A nanobody against a copper-binding protein from Pelistega europaea

The starting design is a 114-residue nanobody (VHH) modelled against a copper-binding protein from Pelistega europaea, or possibly one domain of it. The verdicts on binding come from predicted structures, so both are computed rather than measured.

Target: MKTALLVATASLSAVVYAQQQTTIKGEVRRIDLDKGKIAIKQDAVSDFKLPAMTLMYEVNKGLLNGVKAGDKVKFTATQQNNRYIINEIKVDN

Starting binder: DVQLQESGGGLVQAGGSLRLSCAASGSTSEIQIMGWWRQAPGKEREFVARIVNGKDTYLADSVKGRFTISIDSAENTLALQMNRLKPEDTAVYYCFAFYDDSYWGQGTQVTVSS

The two are predicted to dock like this:
């Protein structure tokens, strides 16, 4: 059963995740592996109430294998207390 | 490094107004997002308003129509005009900025008495 949201109900902070997680397409502009940061040029993201911009995301280094500057990517991200966190990312092609 | 300093908090009667300011200093040229969060006693910090690229503004539903966010480009100063204040607006108000990391001020107390 895809009621995977049962995991998202693990805490009341899950309310924030469920309301602010979204799927985005963009182009990788810069990667900072040491800090686990990636800058992605993206169109407006209504779920985050952001215009089109290049936004710096936090990302687990393990998700970045094969991802480089210039790549077009599709990813899921969460907005949490003015933090923008990538949950999954892959090169779009 | 970015340093943020809030000012303009204080005690005000319900129905009144306050204007908060946030001065940014340090490496500020790259900042794209600035705004305000607040934290009432015993509650989690909540979003109030943000401005993106000095232009696009977003407000929380609870303050829409009463609060206005703006930036003074001449002074690199973020402002929050708070009108028609209610006791429920009582909180510590935090300025924030974002570019490569999140930067927060120390907060300024706003107290709205009935």

Numbering is sequential along each chain, with no antibody scheme. The binder's CDR2 lies along target F48 to M53, largely a loop, while CDR1 meets the strand at target M53 and T54. In CDR3, F98 rests against target L55, M56 and Y84, and D101 forms a salt bridge with target K37. The binder's F96, S102, W37 and W104 gather around the target loop at N81 and N82. Each step makes substitutions in the current lead, initially this design, and is compared with it.

Step 1. We assess I31->V/F98->E. Predicted verdict: a large loss. Binder I31 has no steady contact to give up, but F98 lies against target L55, M56 and Y84. The variant has no reliable pose, plausibly because glutamate brings a charge to that largely nonpolar patch.

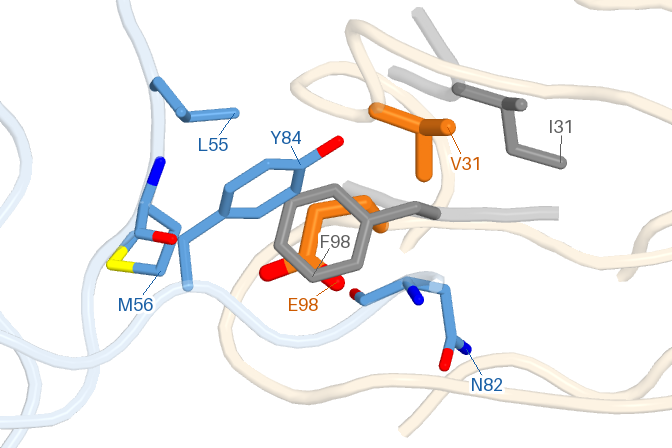
F98->E and I31->V with target L55, M56, N82 and Y84; in these close-ups old side chains are gray, new ones orange and target residues blue. These views use one predicted model apiece and draw its polar contacts as dashes; the discussion ignores those that don't recur across predictions.

Step 2. I'd call D56->Y/F98->Y neutral for predicted binding, and the lead stays. Y98 keeps a ring against target L55 and Y84, reaches N82 and hydrogen-bonds to the M56 backbone. Y56 touches target P51 as the aspartate does, while binder Y58 loses its contact with that proline. A new hydrogen bond need not bring a net gain.

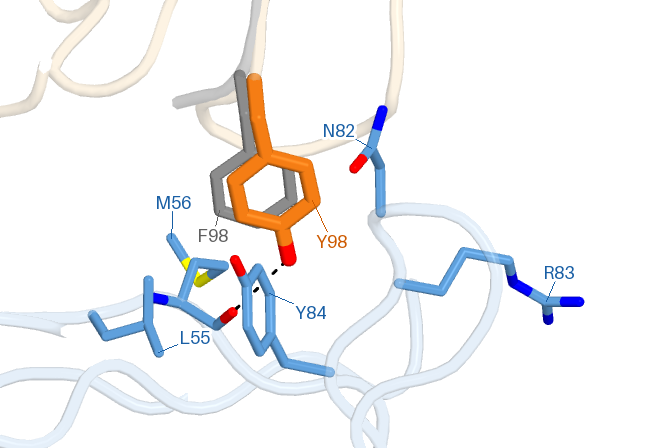
F98->Y with target L55, M56, N82 and Y84.

Step 3. Introducing V52->L/Y58->D sharply decreases predicted affinity. In the lead, V52 sits against target P51 and M53, and Y58 covers target K49, L50 and P51. The variant cannot be placed with confidence. Leucine may crowd its site, and aspartate lacks the broad face a ring offers this loop.

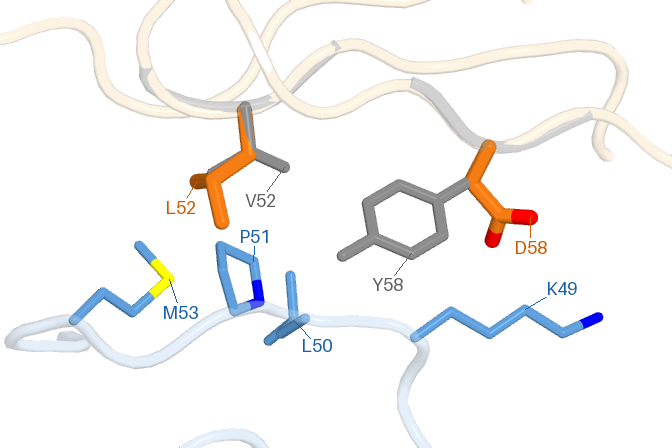
V52->L and Y58->D laid onto the earlier pose, with target K49, L50, P51 and M53.

Step 4. Predicted binding after Q32->Y/F98->E is much weaker, with no dependable pose. The lead's Q32 touches target M53 and hydrogen-bonds to the T54 backbone, which tyrosine may be unable to copy. But F98->E also appears in step 1, so the glutamate is the common suspect.

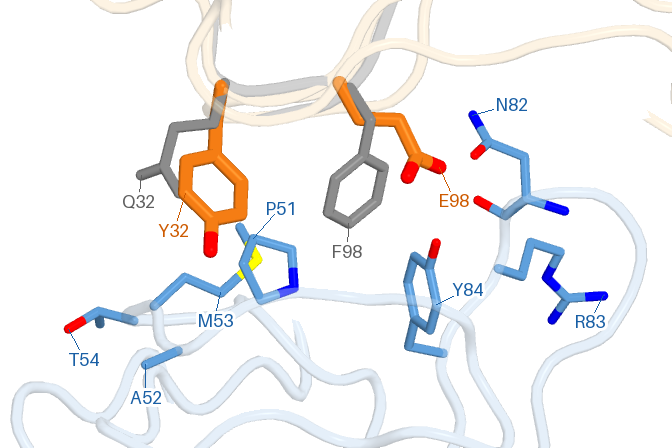
Q32->Y and F98->E laid onto the earlier pose, with target M53, T54 and Y84.

Step 5. The binder with F98->Y/D101->E roughly matches the current lead in the prediction and does not replace it. Y98 again bonds to the target M56 backbone. E101 keeps the negative charge but only grazes target K37, where aspartate forms a salt bridge. The two effects may cancel, or both may be small.

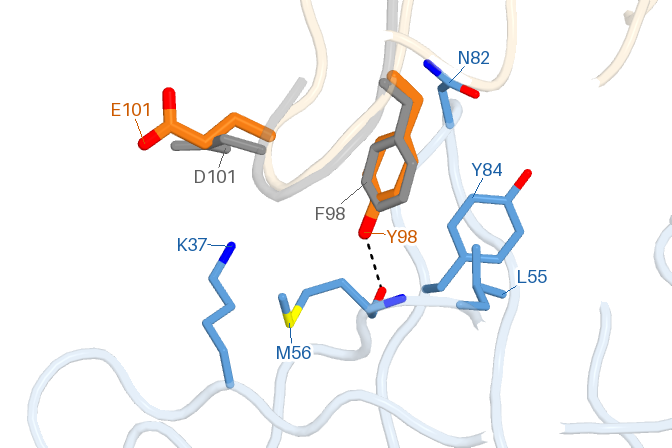
F98->Y and D101->E with target K37, L55, M56 and Y84.

Step 6. Predicted affinity for V52->Y/Y99->V is severely compromised, and no credible pose emerges. Binder Y99 only brushes target R30 and M56, whereas V52 lies against target P51 and M53. As in step 3, a larger side chain at 52 may not fit.

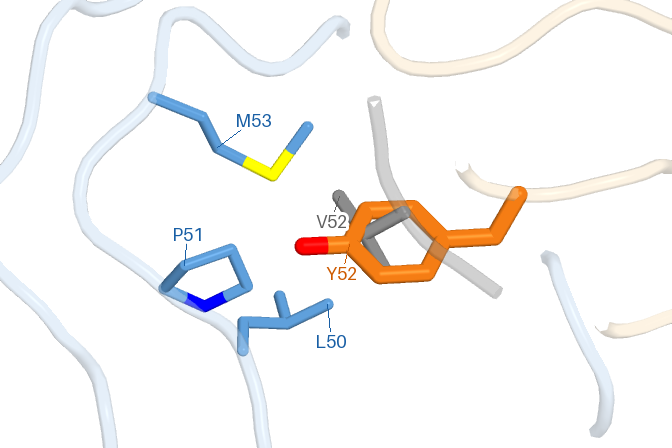
V52->Y with target L50, P51 and M53.

Step 7. We assess F96->I/F98->Y. Predicted verdict: a large gain, and both substitutions enter the current lead. I96 keeps the contact with target N82, and Y98 adds its bond to the M56 backbone. Elsewhere, binder F47 meets target K49, R50 bonds to the K49 backbone, and the A97 backbone bonds to target N82, although D101 loses its salt bridge. Since the earlier pairs containing Y98 are neutral, the smaller residue at 96 may let the interface settle, though it is never tested alone.

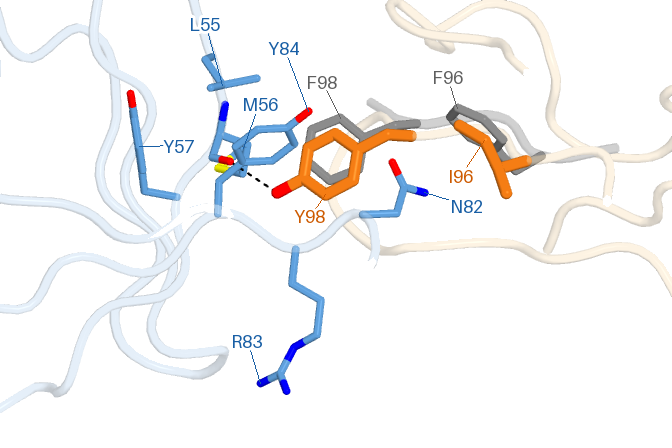
F98->Y and F96->I with target L55, M56, N82 and Y84.

Step 8. I'd call Y58->F/Y98->D a heavy loser for predicted binding, with no trustworthy pose. F58 retains the ring that covers target K49 to P51, dropping only the hydroxyl. D98 is the more drastic change, putting an acid where a ring meets target L55 and Y84, and it echoes the glutamate results.

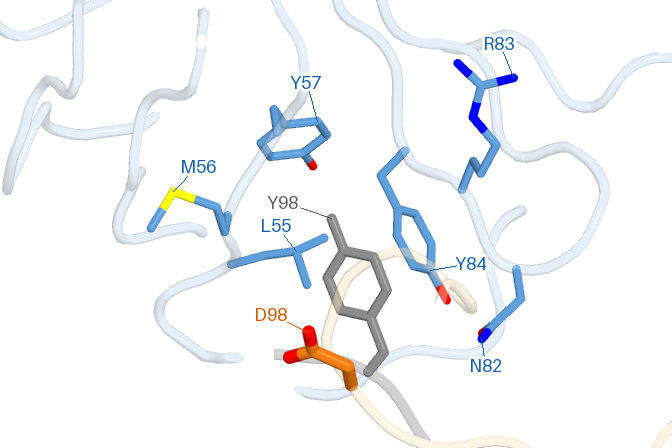
Y98->D laid onto the earlier pose, with target L55, M56, N82 and Y84.

Step 9. Introducing I96->N/Y98->I greatly lowers predicted affinity and leaves the pose uncertain. Asparagine makes the residue beside target N82 polar, while isoleucine at 98 has neither the ring nor a hydroxyl for the target M56 backbone. Nonpolar character alone may be insufficient at 98, but either change could be responsible.

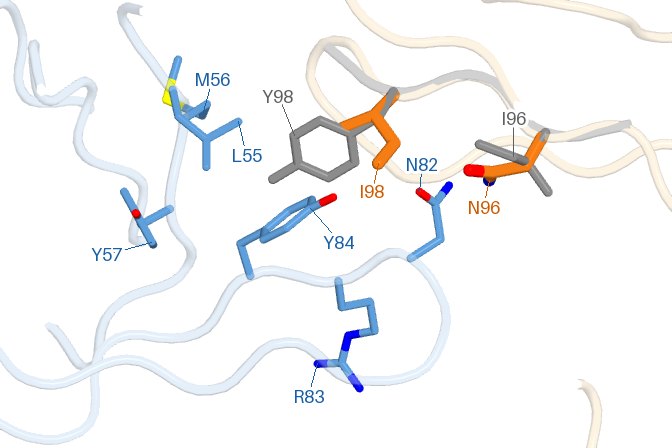
Y98->I and I96->N laid onto the earlier pose, with target L55, M56, N82 and Y84.

Step 10. Modelled binding after V52->W/A97->Y is far weaker, without a convincing pose. Tryptophan continues the pattern of enlarging V52 beside target P51 and M53. Binder A97 bonds to target N82 through its backbone, and a bulky side chain could disturb that arrangement too.

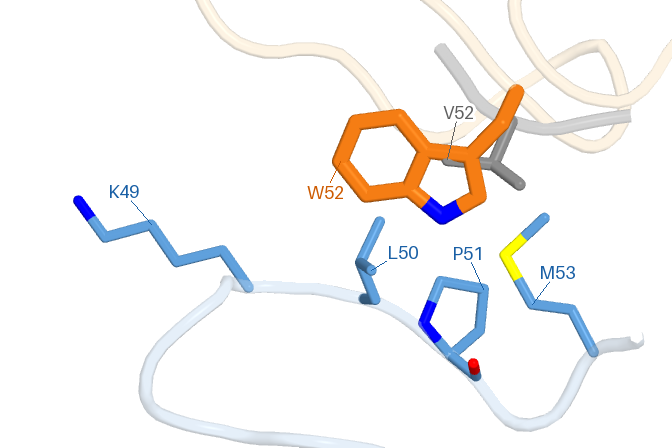
V52->W with target K49, L50, P51 and M53.

Step 11. The binder with D56->Y/Y99->G is predicted to outbind the current lead, and both substitutions carry forward. Y56 keeps the contact with target P51, a good partner for an aromatic ring. G99 gives up the hydrogen bond that Y99 now makes to target R30 and only skims M56, yet binder D101 regains its salt bridge with target K37. Glycine may let CDR3 adjust, although the credit cannot be divided.

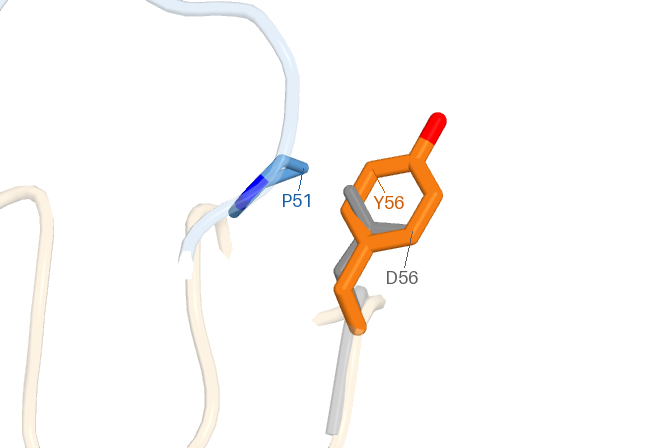
D56->Y with target P51.

Step 12. Predicted affinity for N53->K/I96->P is compromised. Binder N53 hardly reaches target M53, whereas lysine lies against it and bonds to the target A52 backbone. P96 still touches target N82. The contacts do not explain the loss; proline may strain the backbone at the base of CDR3.

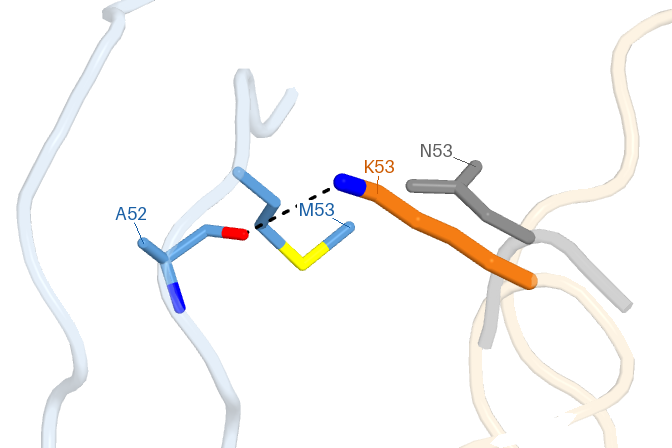
Binder N53->K with target A52 and M53.

Step 13. We assess I96->F/S102->V. Predicted verdict: a large loss. Both new residues touch target N82, but valine cannot make the serine's hydrogen bonds to it. Binder W37 gains a bond to N82, while I33, F47 and Y58 lose contact with target M53, K49 and L50, respectively. Such distant losses suggest that the whole binder shifts.

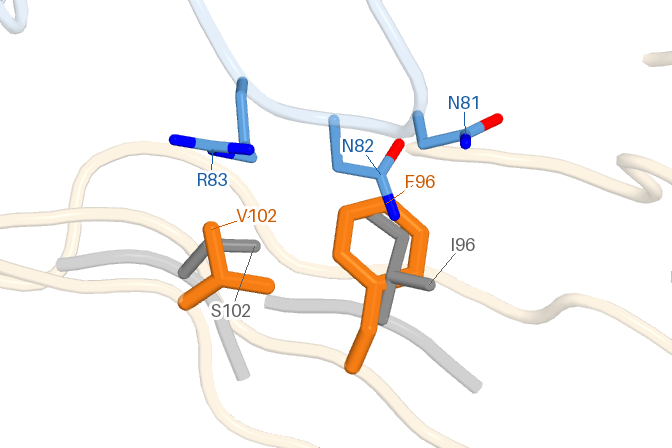
S102->V and I96->F with target N81, N82 and R83.

Step 14. I'd call I33->P/Y56->F a major loser for predicted binding, and its placement is unresolved. The lead's I33 touches target M53 and Y84, and proline would shorten that reach and constrain CDR1. F56 keeps a ring for target P51, so the proline is the likelier cause.

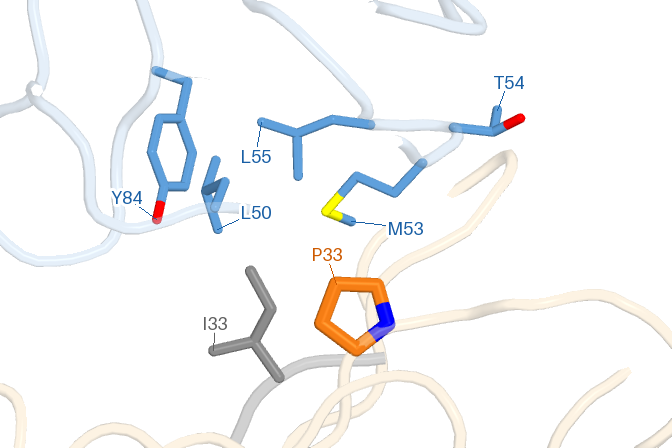
I33->P with target M53, T54, L55 and Y84.

Step 15. Introducing R50->W/D100->L cuts predicted affinity steeply, and no firm pose remains. In the lead, R50 bonds to the backbone of target F48 and K49, and D100 forms a salt bridge with target R30. Tryptophan is a poor stand-in for arginine's hydrogen-bond donors, and leucine has no charge, so either could be costly.

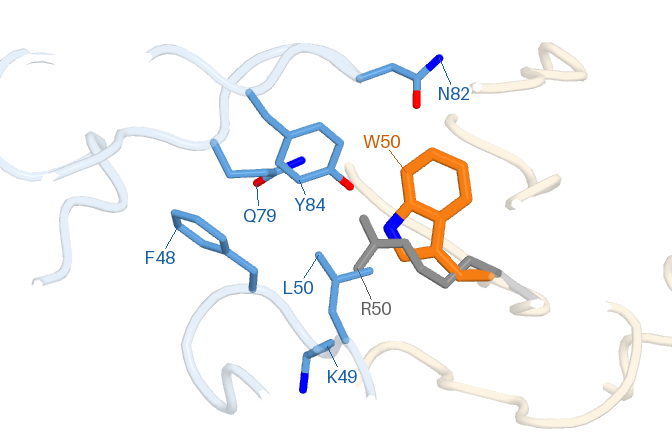
R50->W laid onto the earlier pose, with target F48, K49 and L50.

Step 16. Predicted binding after Y58->S/A97->V is much weaker. V97 preserves the backbone bond to target N82, but S58 only grazes target K49, where tyrosine covers K49, L50 and P51. Binder I33 and F47 also lose contact with target M53 and K49. The missing ring is the more evident explanation.

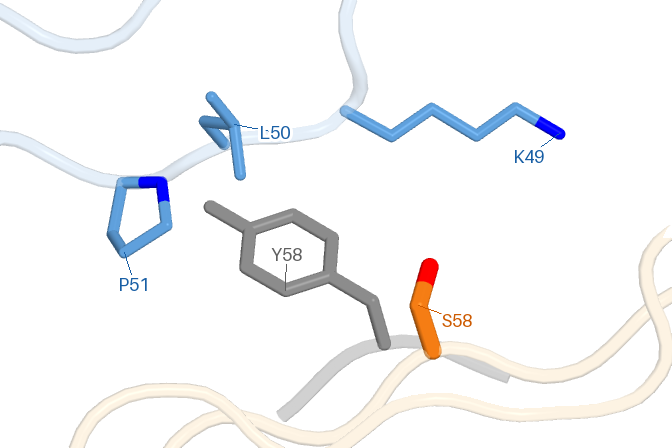
Y58->S with target K49, L50 and P51.

Step 17. The binder with G99->R/S102->P underperforms the current lead in the prediction. Arginine, like glycine, makes only glancing contact with target M56. P102 rests against target N82 and R83 but lacks the serine's hydrogen bonds to N82, which probably accounts for some of the loss.

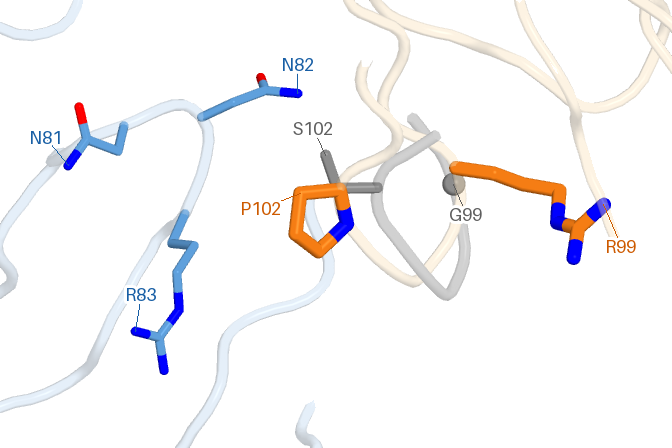
S102->P and G99->R with target N81, N82 and R83.

Step 18. Predicted affinity for G99->R/S102->N is badly compromised, with no settled pose. Only position 102 differs from step 17, so alongside R99 asparagine fares worse than proline. Polarity alone apparently cannot replace the serine's fit to target N82.

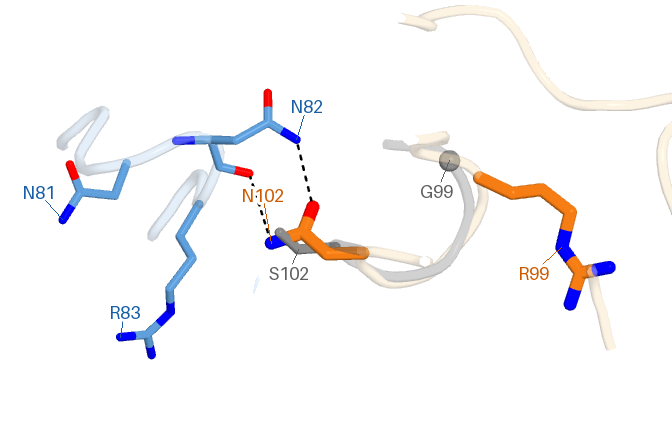
S102->N and G99->R with target N81, N82 and R83.

Step 19. We assess I96->F/S102->N. Predicted verdict: a loss. F96 still meets target N82, but N102 only brushes N82 and R83. Binder E30 gains a salt bridge with target R30, while I33, F47 and Y58 lose the same contacts as in step 13. Both variants restore F96, which suggests that its bulk unsettles the wider interface, though both also remove S102.

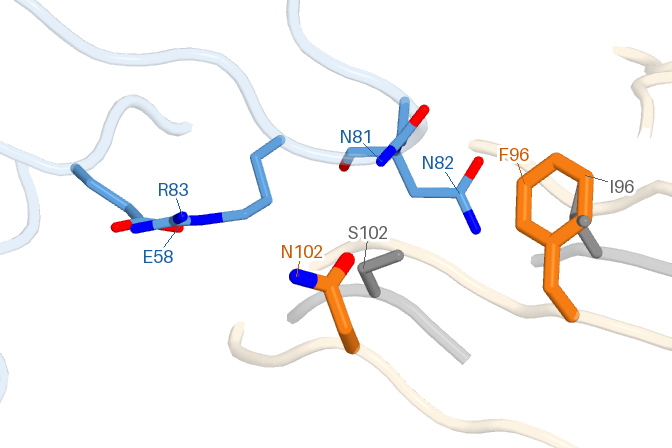
S102->N and I96->F with target N81, N82 and R83.

The best design overall comes from step 11 and carries D56->Y/F96->I/F98->Y/Y99->G. Its predicted binding is far better than the starting design's, and its modelled interface is moderately confident.

Final binder: DVQLQESGGGLVQAGGSLRLSCAASGSTSEIQIMGWWRQAPGKEREFVARIVNGKYTYLADSVKGRFTISIDSAENTLALQMNRLKPEDTAVYYCIAYGDDSYWGQGTQVTVSS

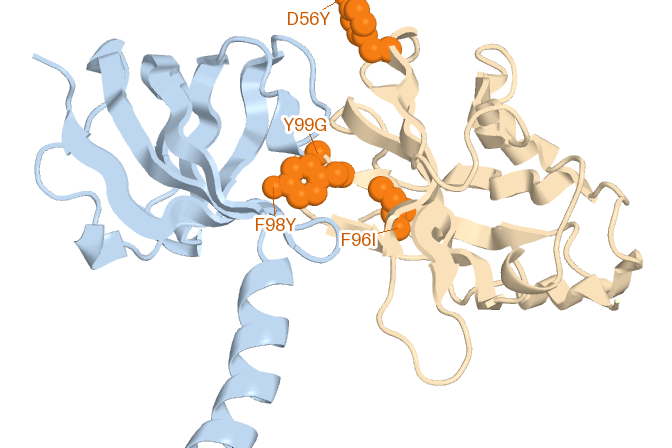
The whole final complex, with the target pale blue, the binder pale orange and the side chains that differ from the start as orange spheres.

What does this target want? With the caution that substitutions always come in pairs, the predictions favor an aromatic ring at binder 98 against target L55 and Y84, with tyrosine also bonding to the M56 backbone. Around target N82, they favor isoleucine at 96, alanine at 97 and a hydrogen-bonding serine at 102. Along target F48 to M53, they favor arginine at 50 for backbone bonds, a compact valine at 52, tyrosines at 56 and 58, and isoleucine at 33. Glycine suits 99, and the aspartates at 100 and 101 complement target R30 and K37.

The predictions argue against acids at 98, larger residues at 52, small polar residues at 58, proline at 33 or 96, and replacing S102. They favor keeping the contacts across the whole site over adding any single new one.